# Edits to an antibody Fv modelled against a MoaD/ThiS family protein

Target, a MoaD/ThiS family protein from Gemmatimonadota: MTTPVRVFVNERPLEVPAGATARDAVRAADRGLERRLDDGSAYLTDGRGIRLAPETPLTAGSILRVVVTARQRIEGVDAHS

Starting Fv, with the heavy chain (HC) and light chain (LC) each numbered sequentially: VH: QVQLVQSGAEVKKPGSSVKVSCKASGGSISDFAISWVRQAPGQGLEWMGWIVSGGGFANYAQKFQGRVIITADESSNTAYMELNSLKSEDTAVYYCAKSSFISVPGGIKQLDFRFDIWGQGTMVTVSS VL: DIVLTQTPLSLPVSLGDQASISCRSSQSLVDDSGNTYLHWYLQKPGQSPKLLIYKVSNRASGVPDRFSGSGSGTDFTLKISRVEAEDLGVYFCSQSYGGSTYTFGAGTKLELK

The predicted pose of the binder on its target:
Amino acid sequence: MTTPVRVFVNERPLEVPAGATARDAVRAADRGLERRLDDGSAYLTDGRGIRLAPETPLTAGSILRVVVTARQRIEGVDAHS
Amino acid sequence: QVQLVQSGAEVKKPGSSVKVSCKASGGSISDFAISWVRQAPGQGLEWMGWIVSGGGFANYAQKFQGRVIITADESSNTAYMELNSLKSEDTAVYYCAKSSFISVPGGIKQLDFRFDIWGQGTMVTVSS
Amino acid sequence: DIVLTQTPLSLPVSLGDQASISCRSSQSLVDDSGNTYLHWYLQKPGQSPKLLIYKVSNRASGVPDRFSGSGSGTDFTLKISRVEAEDLGVYFCSQSYGGSTYTFGAGTKLELK
């Protein structure tokens, strides 16, 4: 028996089952965004801009932001946020 | 069956504000999103923003950011749209519309902002 | 902003005609999962808009099968196989792709000749 929780990915509301991770929510919202997390062309934060691991379990009202970088990774260049 | 009933027509002066209500019946506003869409006379449709009351989360079209406030009151099952600093170009019919969460794989539901139920509309006339 | 361009803006018909309405998007409405966020609404005279077709080709509840939607990427079509009097009004396409601004086409008025 699971109680779904309401979460937000890039301002899109979702209802996810209990125990869902940030990755699960991002995948459901847009699989392209999930792929960008894996290849390093995007990163995941909470609503305050604090970095989150994709494996982070979600709670009711969780705000997730997938921030897509404007350029490919280049040696010595950090992503902007 | 969900129904949305809006407050009555209003006549306003430039520089004032209007607050339109949208009362839901046949379902709880905590179970869906309410969007606001307007239509100037003889014109097309313009999305203004939405609210999901079950998280207190509202989002606004860039054009209206800073002038529109969308709220919801779960106890009265009513959403509100307040538009400030009215100008004559704000003369329009204002609609509320609902979107439901739709199932996707993984036991997840998402909101894709198709507007399946609309209120009857509220005419707001802004004239000096 | 994603611009939706509808053609024609006015479509005079006789009852029983087939009607075809085009909607072209300034960018693809398909996400990486293959979902296409293009919808159609009918606004009859003096009424609120009503959802007809969602995600290109899916008829909303209660919509007759004479309405069909098709298209891909940026080019979309709504067809009415045999126009009836209750079908008269203004048809809008809309997009719900992307996060911050949802837009509508300018509308196509289906009217009697």

All structures and changes in binding described here are computer predictions, not measurements.

Candidate 1. HC L111F, in CDR-H3, was expected to reduce affinity relative to the starting design, which served as the first reference. The leucine had rested against target P13 and formed a main-chain hydrogen bond with it. With phenylalanine, the complex could not be modelled reliably. A rigid ring may fit poorly where the two backbones approach so closely.

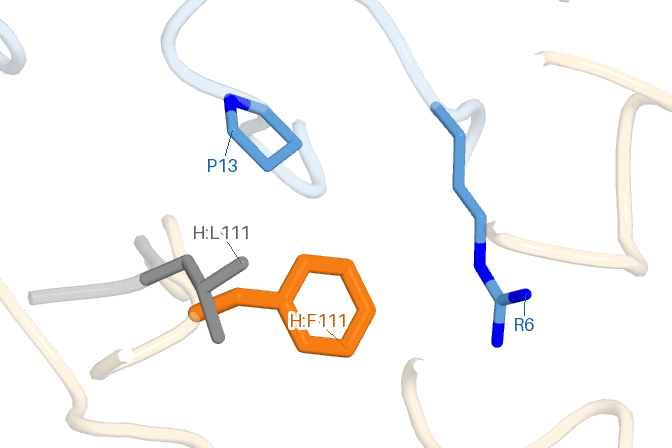
HC L111F beside target R6 and P13, with the old side chain in gray, the new one in orange and target residues in blue. The close-ups each come from a single predicted structure, whose polar contacts are dashed; the description keeps to bonds found in a majority of the models.

Candidate 2. The calculation disfavored HC K109N, also in CDR-H3. The lysine's backbone had been hydrogen-bonded to that of target E15, and the variant had no dependable binding geometry. Asparagine can make the same backbone bond, so that contact does not explain the result. A changed loop shape or the loss of positive charge near E15 might have contributed.

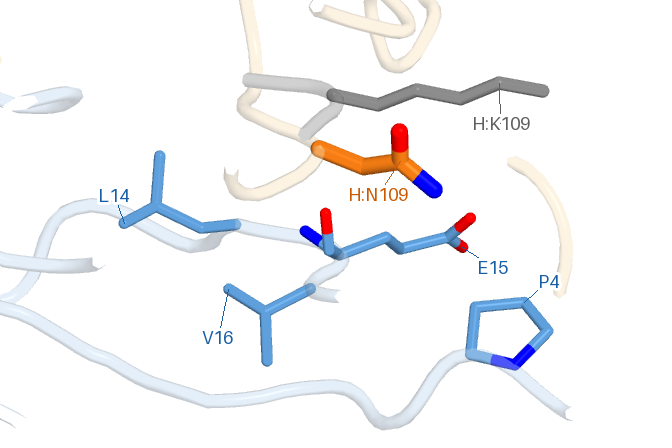
HC K109N laid onto the reference pose, with target P4, L14, E15 and V16.

Candidate 3. HC V52L, in CDR-H2, left predicted affinity essentially unchanged. Both valine and leucine lay against target R6 and P13. The site appeared to accept a slightly longer aliphatic side chain without offering it a new partner, and the reference kept valine.

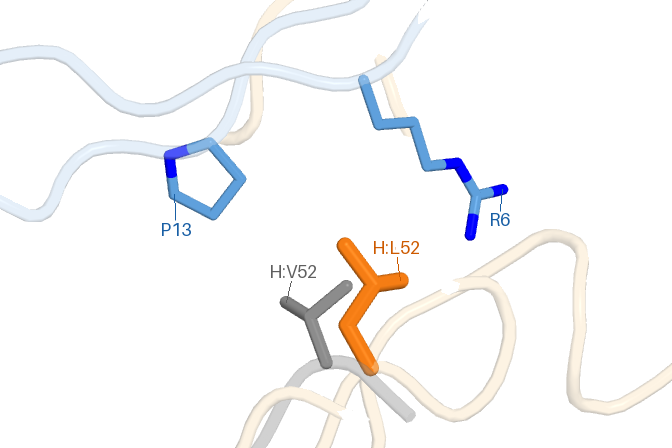
HC V52L with target R6 and P13.

Candidate 4. HC Q110I, in CDR-H3, outperformed the reference in silico. Glutamine had packed against target L14 alone, whereas isoleucine also reached R12 and the helical residue A29. A branched hydrocarbon probably suited this largely nonpolar patch between strand and helix better than a polar amide did. This candidate became the reference.

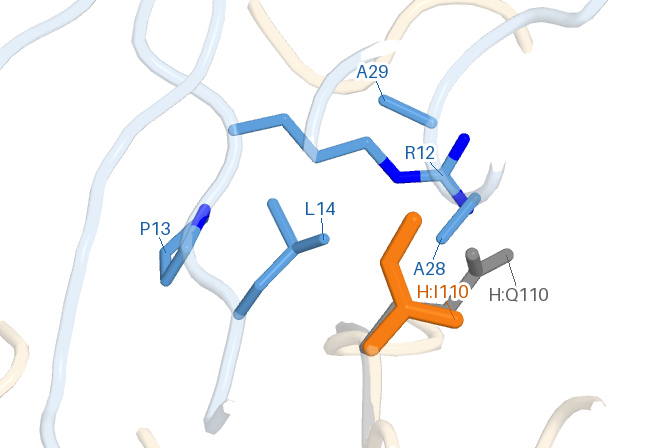
HC Q110I with target R12, P13, L14, A28 and A29.

Candidate 5. For HC F113R, in CDR-H3, the predicted effect was neutral. The phenylalanine had contacted target P13, while arginine lay along target R12, bringing two positive charges together. The hydrogen bond from the HC S30 backbone to target R6 also disappeared. The new packing may have offset these costs, or the ring may have contributed little to begin with. The edit was not kept.

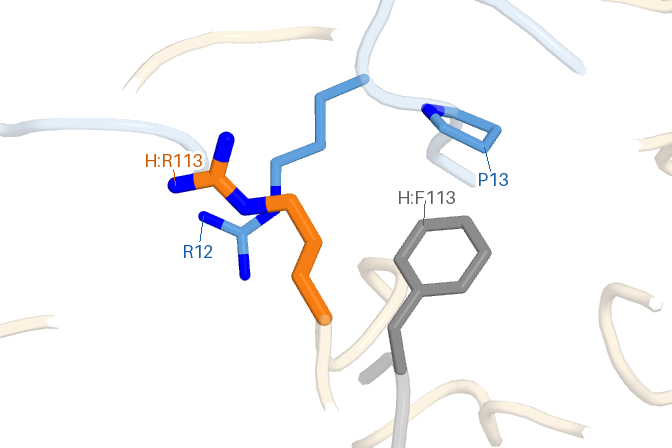
HC F113R with target R12 and P13.

Candidate 6. The CDR-H3 pair HC G106F and HC I110W was expected to reduce affinity sharply. G106 had only grazed target P17, and I110 had sat against target R12, L14 and A29. No reliable complex emerged. Tryptophan may have overfilled the isoleucine's site, or the loop may have needed glycine's flexibility, but the two effects could not be separated.

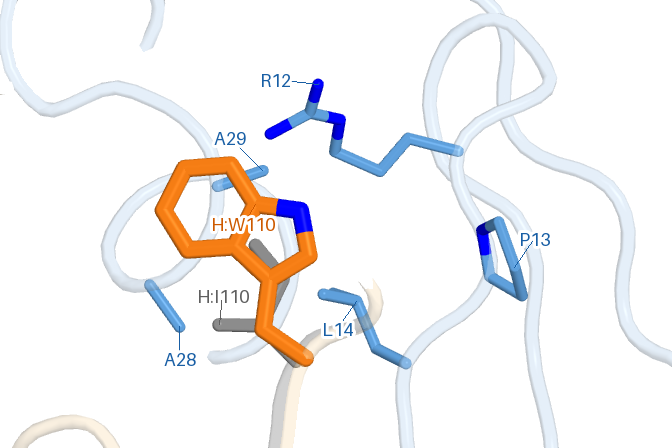
HC I110W, one of the two edits, with target R12, P13, L14, A28 and A29.

Candidate 7. Together, HC V104I and HC G107I were strongly disfavored by the calculation. Both CDR-H3 residues had been at the margin of the interface, V104 near target A28 and G107 near target E15 and P17. The variant's placement on the target was uncertain. Glycine permits backbone angles that isoleucine resists, so a distorted loop was plausible, although neither edit was tested alone.

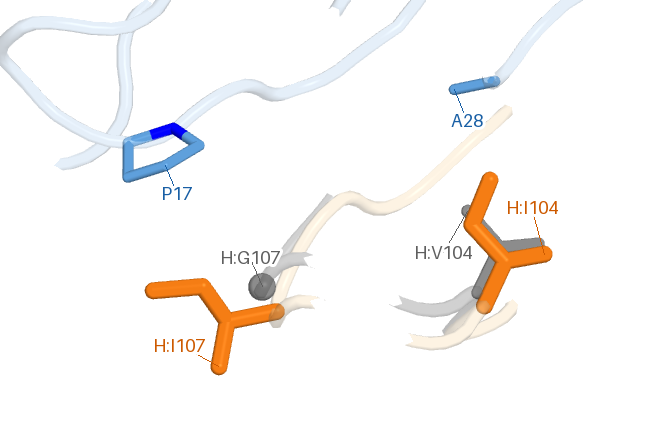
HC V104I and HC G107I with target P17 and A28.

Candidate 8. HC G54Y, in CDR-H2, underperformed by a wide margin in silico. The glycine had made only glancing contact with target R6. Tyrosine can stack on arginine, but here the prediction gave no trustworthy arrangement of the two proteins. The position may have lacked room for a ring or depended on a turn that glycine adopts readily.

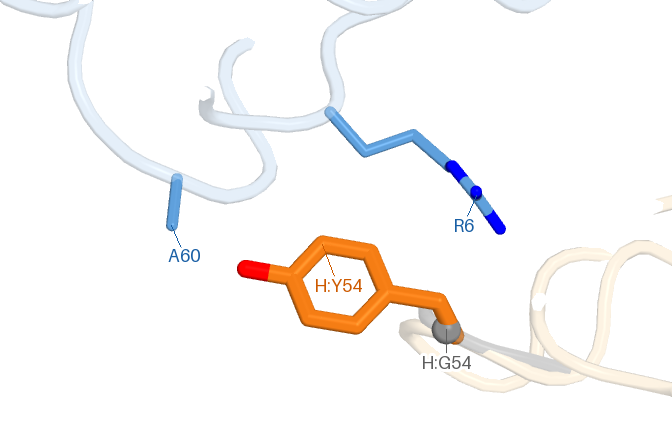
HC G54Y with target R6 and A60.

Candidate 9. The predicted effect of HC I108L with HC I110V was strongly negative. In the reference, I108 had spanned target L14 and V16 on the strand and D24 and A28 on the helix, while I110 covered target R12, L14 and A29. The variant could not be placed with confidence. Both edits preserved hydrophobicity, which suggested that exact side-chain shape mattered at one or both of these CDR-H3 positions.

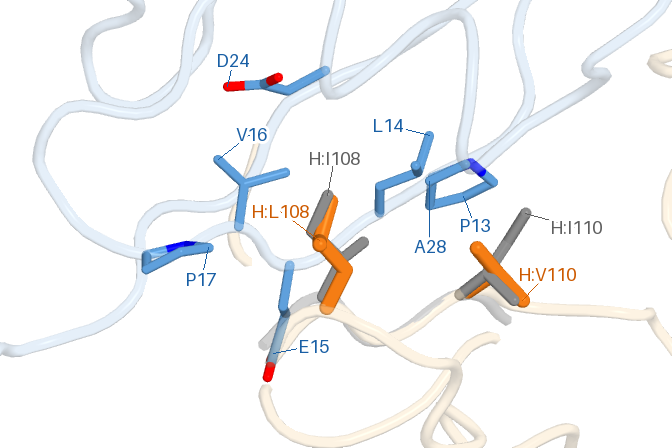
HC I108L and HC I110V with target P13, L14, E15, V16, P17, D24 and A28.

Candidate 10. HC V52Y was expected to reduce affinity. Tyrosine preserved the valine's packing against target R6 and P13 and added hydrogen bonds to R6 and E15, but HC F101 lost its contact with R6. Since leucine had been tolerated here, the larger ring may have disturbed neighboring packing at a cost that exposed hydrogen bonds could not repay.

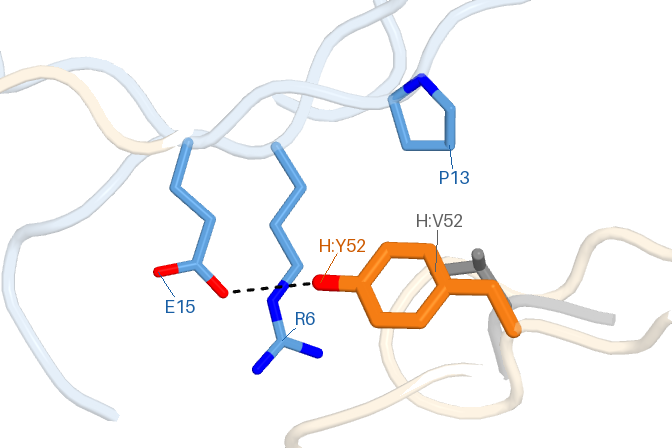
HC V52Y with target R6, P13 and E15.

Candidate 11. LC Y37W, in CDR-L1, performed about as well as the reference in silico. Tyrosine had just brushed target R12, and the broader tryptophan ring packed against it. Aromatic rings often pair well with arginine, but this added contact brought no computed benefit, and tyrosine was retained.

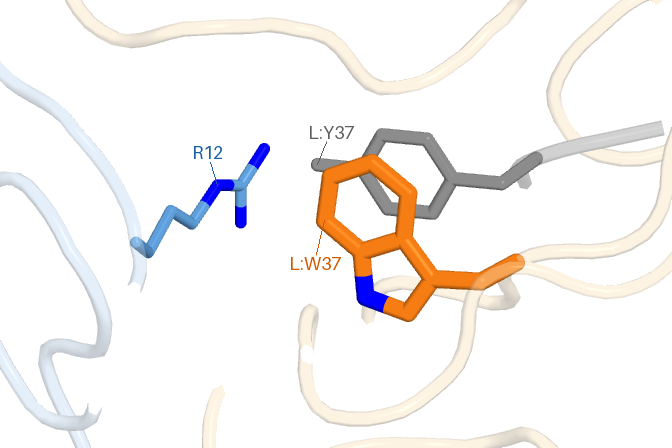
LC Y37W with target R12.

Candidate 12. The calculation was indifferent to HC I102V. Neither side chain at this CDR-H3 position made persistent contact with the target, so removing a methyl group probably left the interface undisturbed. The reference stayed as it was.

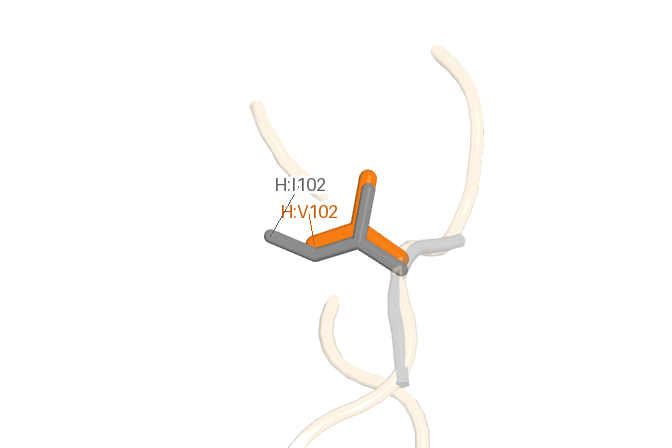
HC I102V, with no target residue close enough to be drawn.

Candidate 13. HC F101R, in CDR-H3, had a negative predicted effect. The phenylalanine had lain across target R6, P13, L14 and E15. Arginine exchanged that packing for a salt bridge with E15, and HC I110 also lost contact with target R12 and A29. An ion pair was apparently a poor substitute for a broad ring, which may also have helped seat the rest of the loop.

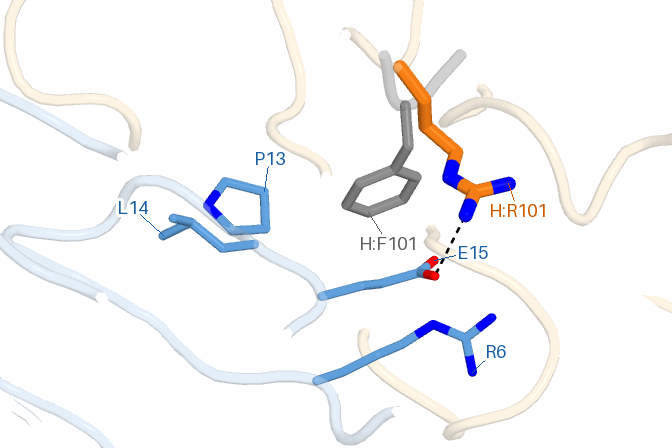
HC F101R with target R6, P13, L14 and E15.

Candidate 14. HC D31S combined with HC P105D was expected to enhance affinity. HC position 31, in CDR-H1, had no lasting target contact before or after the edit. In CDR-H3, P105 had likewise had none, but the new aspartate formed a salt bridge with R31 on the target helix. This charge pairing was a plausible source of the gain, although neither edit was isolated. Both were carried into the new reference.

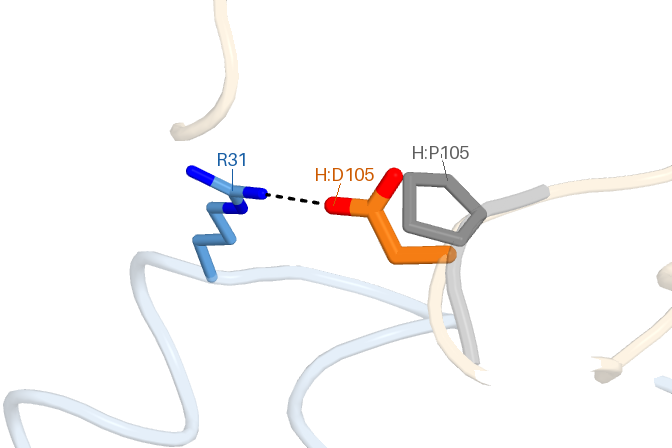
HC P105D, one of the two edits, with target R31.

Candidate 15. The combination of HC F101V and HC I108P greatly underperformed in silico. F101 had covered target R6, P13, L14 and E15, and I108 had bridged target L14, V16, D24 and A28. No credible bound arrangement was obtained. Valine offers less surface than phenylalanine, and proline would constrain the backbone next to the bond between HC K109 and target E15. Either change could have been responsible.

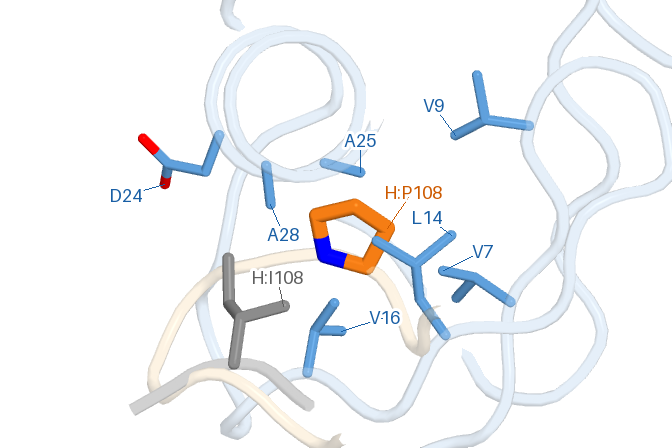
HC I108P, one of the two edits, laid onto the reference pose with target V7, V9, L14, V16, D24, A25 and A28.

Candidate 16. HC F113L was favored by the calculation and became the reference. In the preceding reference, phenylalanine had touched target R12 and P13. Leucine held no consistent target contact, but the backbone of HC L111 gained a hydrogen bond to R12. The smaller side chain may have left room for that bond to form, which would also fit the lack of benefit from a long arginine at this position.

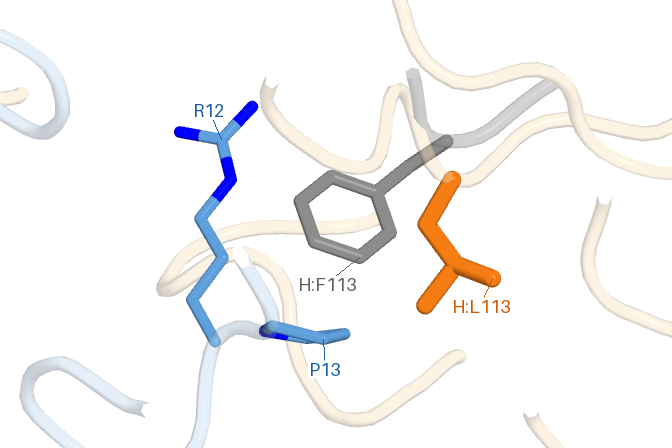
HC F113L with target R12 and P13.

Candidate 17. For HC V52L with LC D31N, the predicted effect was negative. Leucine kept the contacts with target R6 and P13 and added F8, and HC L113 now met target R12. In CDR-L1, asparagine removed a negative charge near target D30 and only skimmed that residue. These seemingly helpful changes do not explain the loss. HC V52L alone had been neutral, which cast suspicion on LC D31N, but that comparison involved an earlier reference. Neither edit was kept.

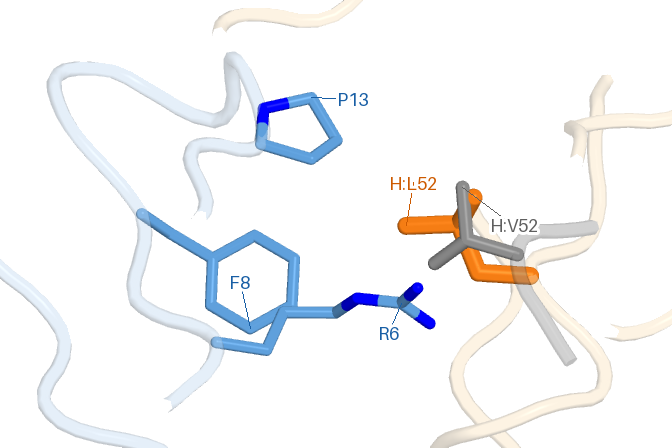
HC V52L, one of the two edits, with target R6, F8 and P13.

Candidate 16 was the best design overall. It carried HC D31S, P105D, Q110I and F113L with an unchanged LC, and it far outperformed the starting design in silico, with a confidently modelled interface.

Final design: VH: QVQLVQSGAEVKKPGSSVKVSCKASGGSISSFAISWVRQAPGQGLEWMGWIVSGGGFANYAQKFQGRVIITADESSNTAYMELNSLKSEDTAVYYCAKSSFISVDGGIKILDLRFDIWGQGTMVTVSS VL: DIVLTQTPLSLPVSLGDQASISCRSSQSLVDDSGNTYLHWYLQKPGQSPKLLIYKVSNRASGVPDRFSGSGSGTDFTLKISRVEAEDLGVYFCSQSYGGSTYTFGAGTKLELK

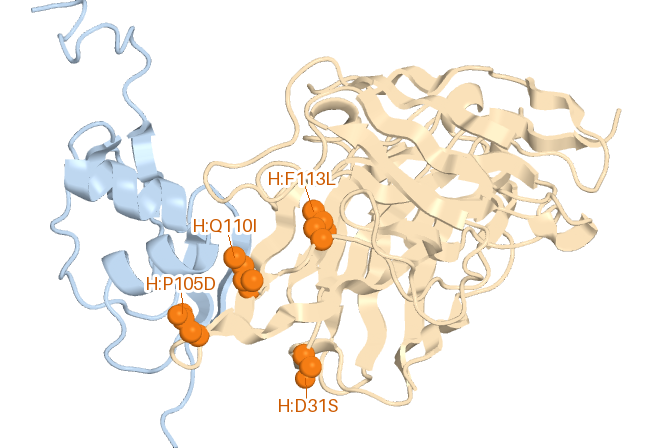
The final complex, with the target in pale blue, the binder in pale orange and side chains that differ from the start as orange spheres.

The predictions favored a binder whose CDR-H3 followed the target strand from R12 to V16 and placed nonpolar side chains between that strand and the adjacent helix. In the final model, HC K109 and L111 made main-chain hydrogen bonds with target E15 and P13, and the L111 backbone also bonded to R12. HC I108 packed against target V16, D24 and A28, HC I110 against R12, L14 and A29, and HC V104 against A28. The preferred side chains on the HC were an aromatic ring at 101, isoleucine at 108 and 110, lysine at 109, and leucine at 111 and 113.

Around this core, HC W50 and F57 covered target P13 and F8, and HC position 52 suited a modest aliphatic residue against R6 and P13. The LC supplied polar contacts, with D32 forming a salt bridge to target R36 and S33 hydrogen-bonding to target D30 and R31. Aspartate at HC 105 was favored alongside serine at HC 31, although its salt bridge to target R31 did not persist in the final model.

The calculations argued against aromatic rings at HC 52, 54 and 111, and against trading the packing of HC F101 for a salt bridge. Every candidate that replaced HC G54, G106 or G107 with a bulky residue, or altered HC I108, fared much worse, though most of these carried a second edit. Overall, the predictions favored close nonpolar fit and preserved backbone hydrogen bonds over simply adding contacts.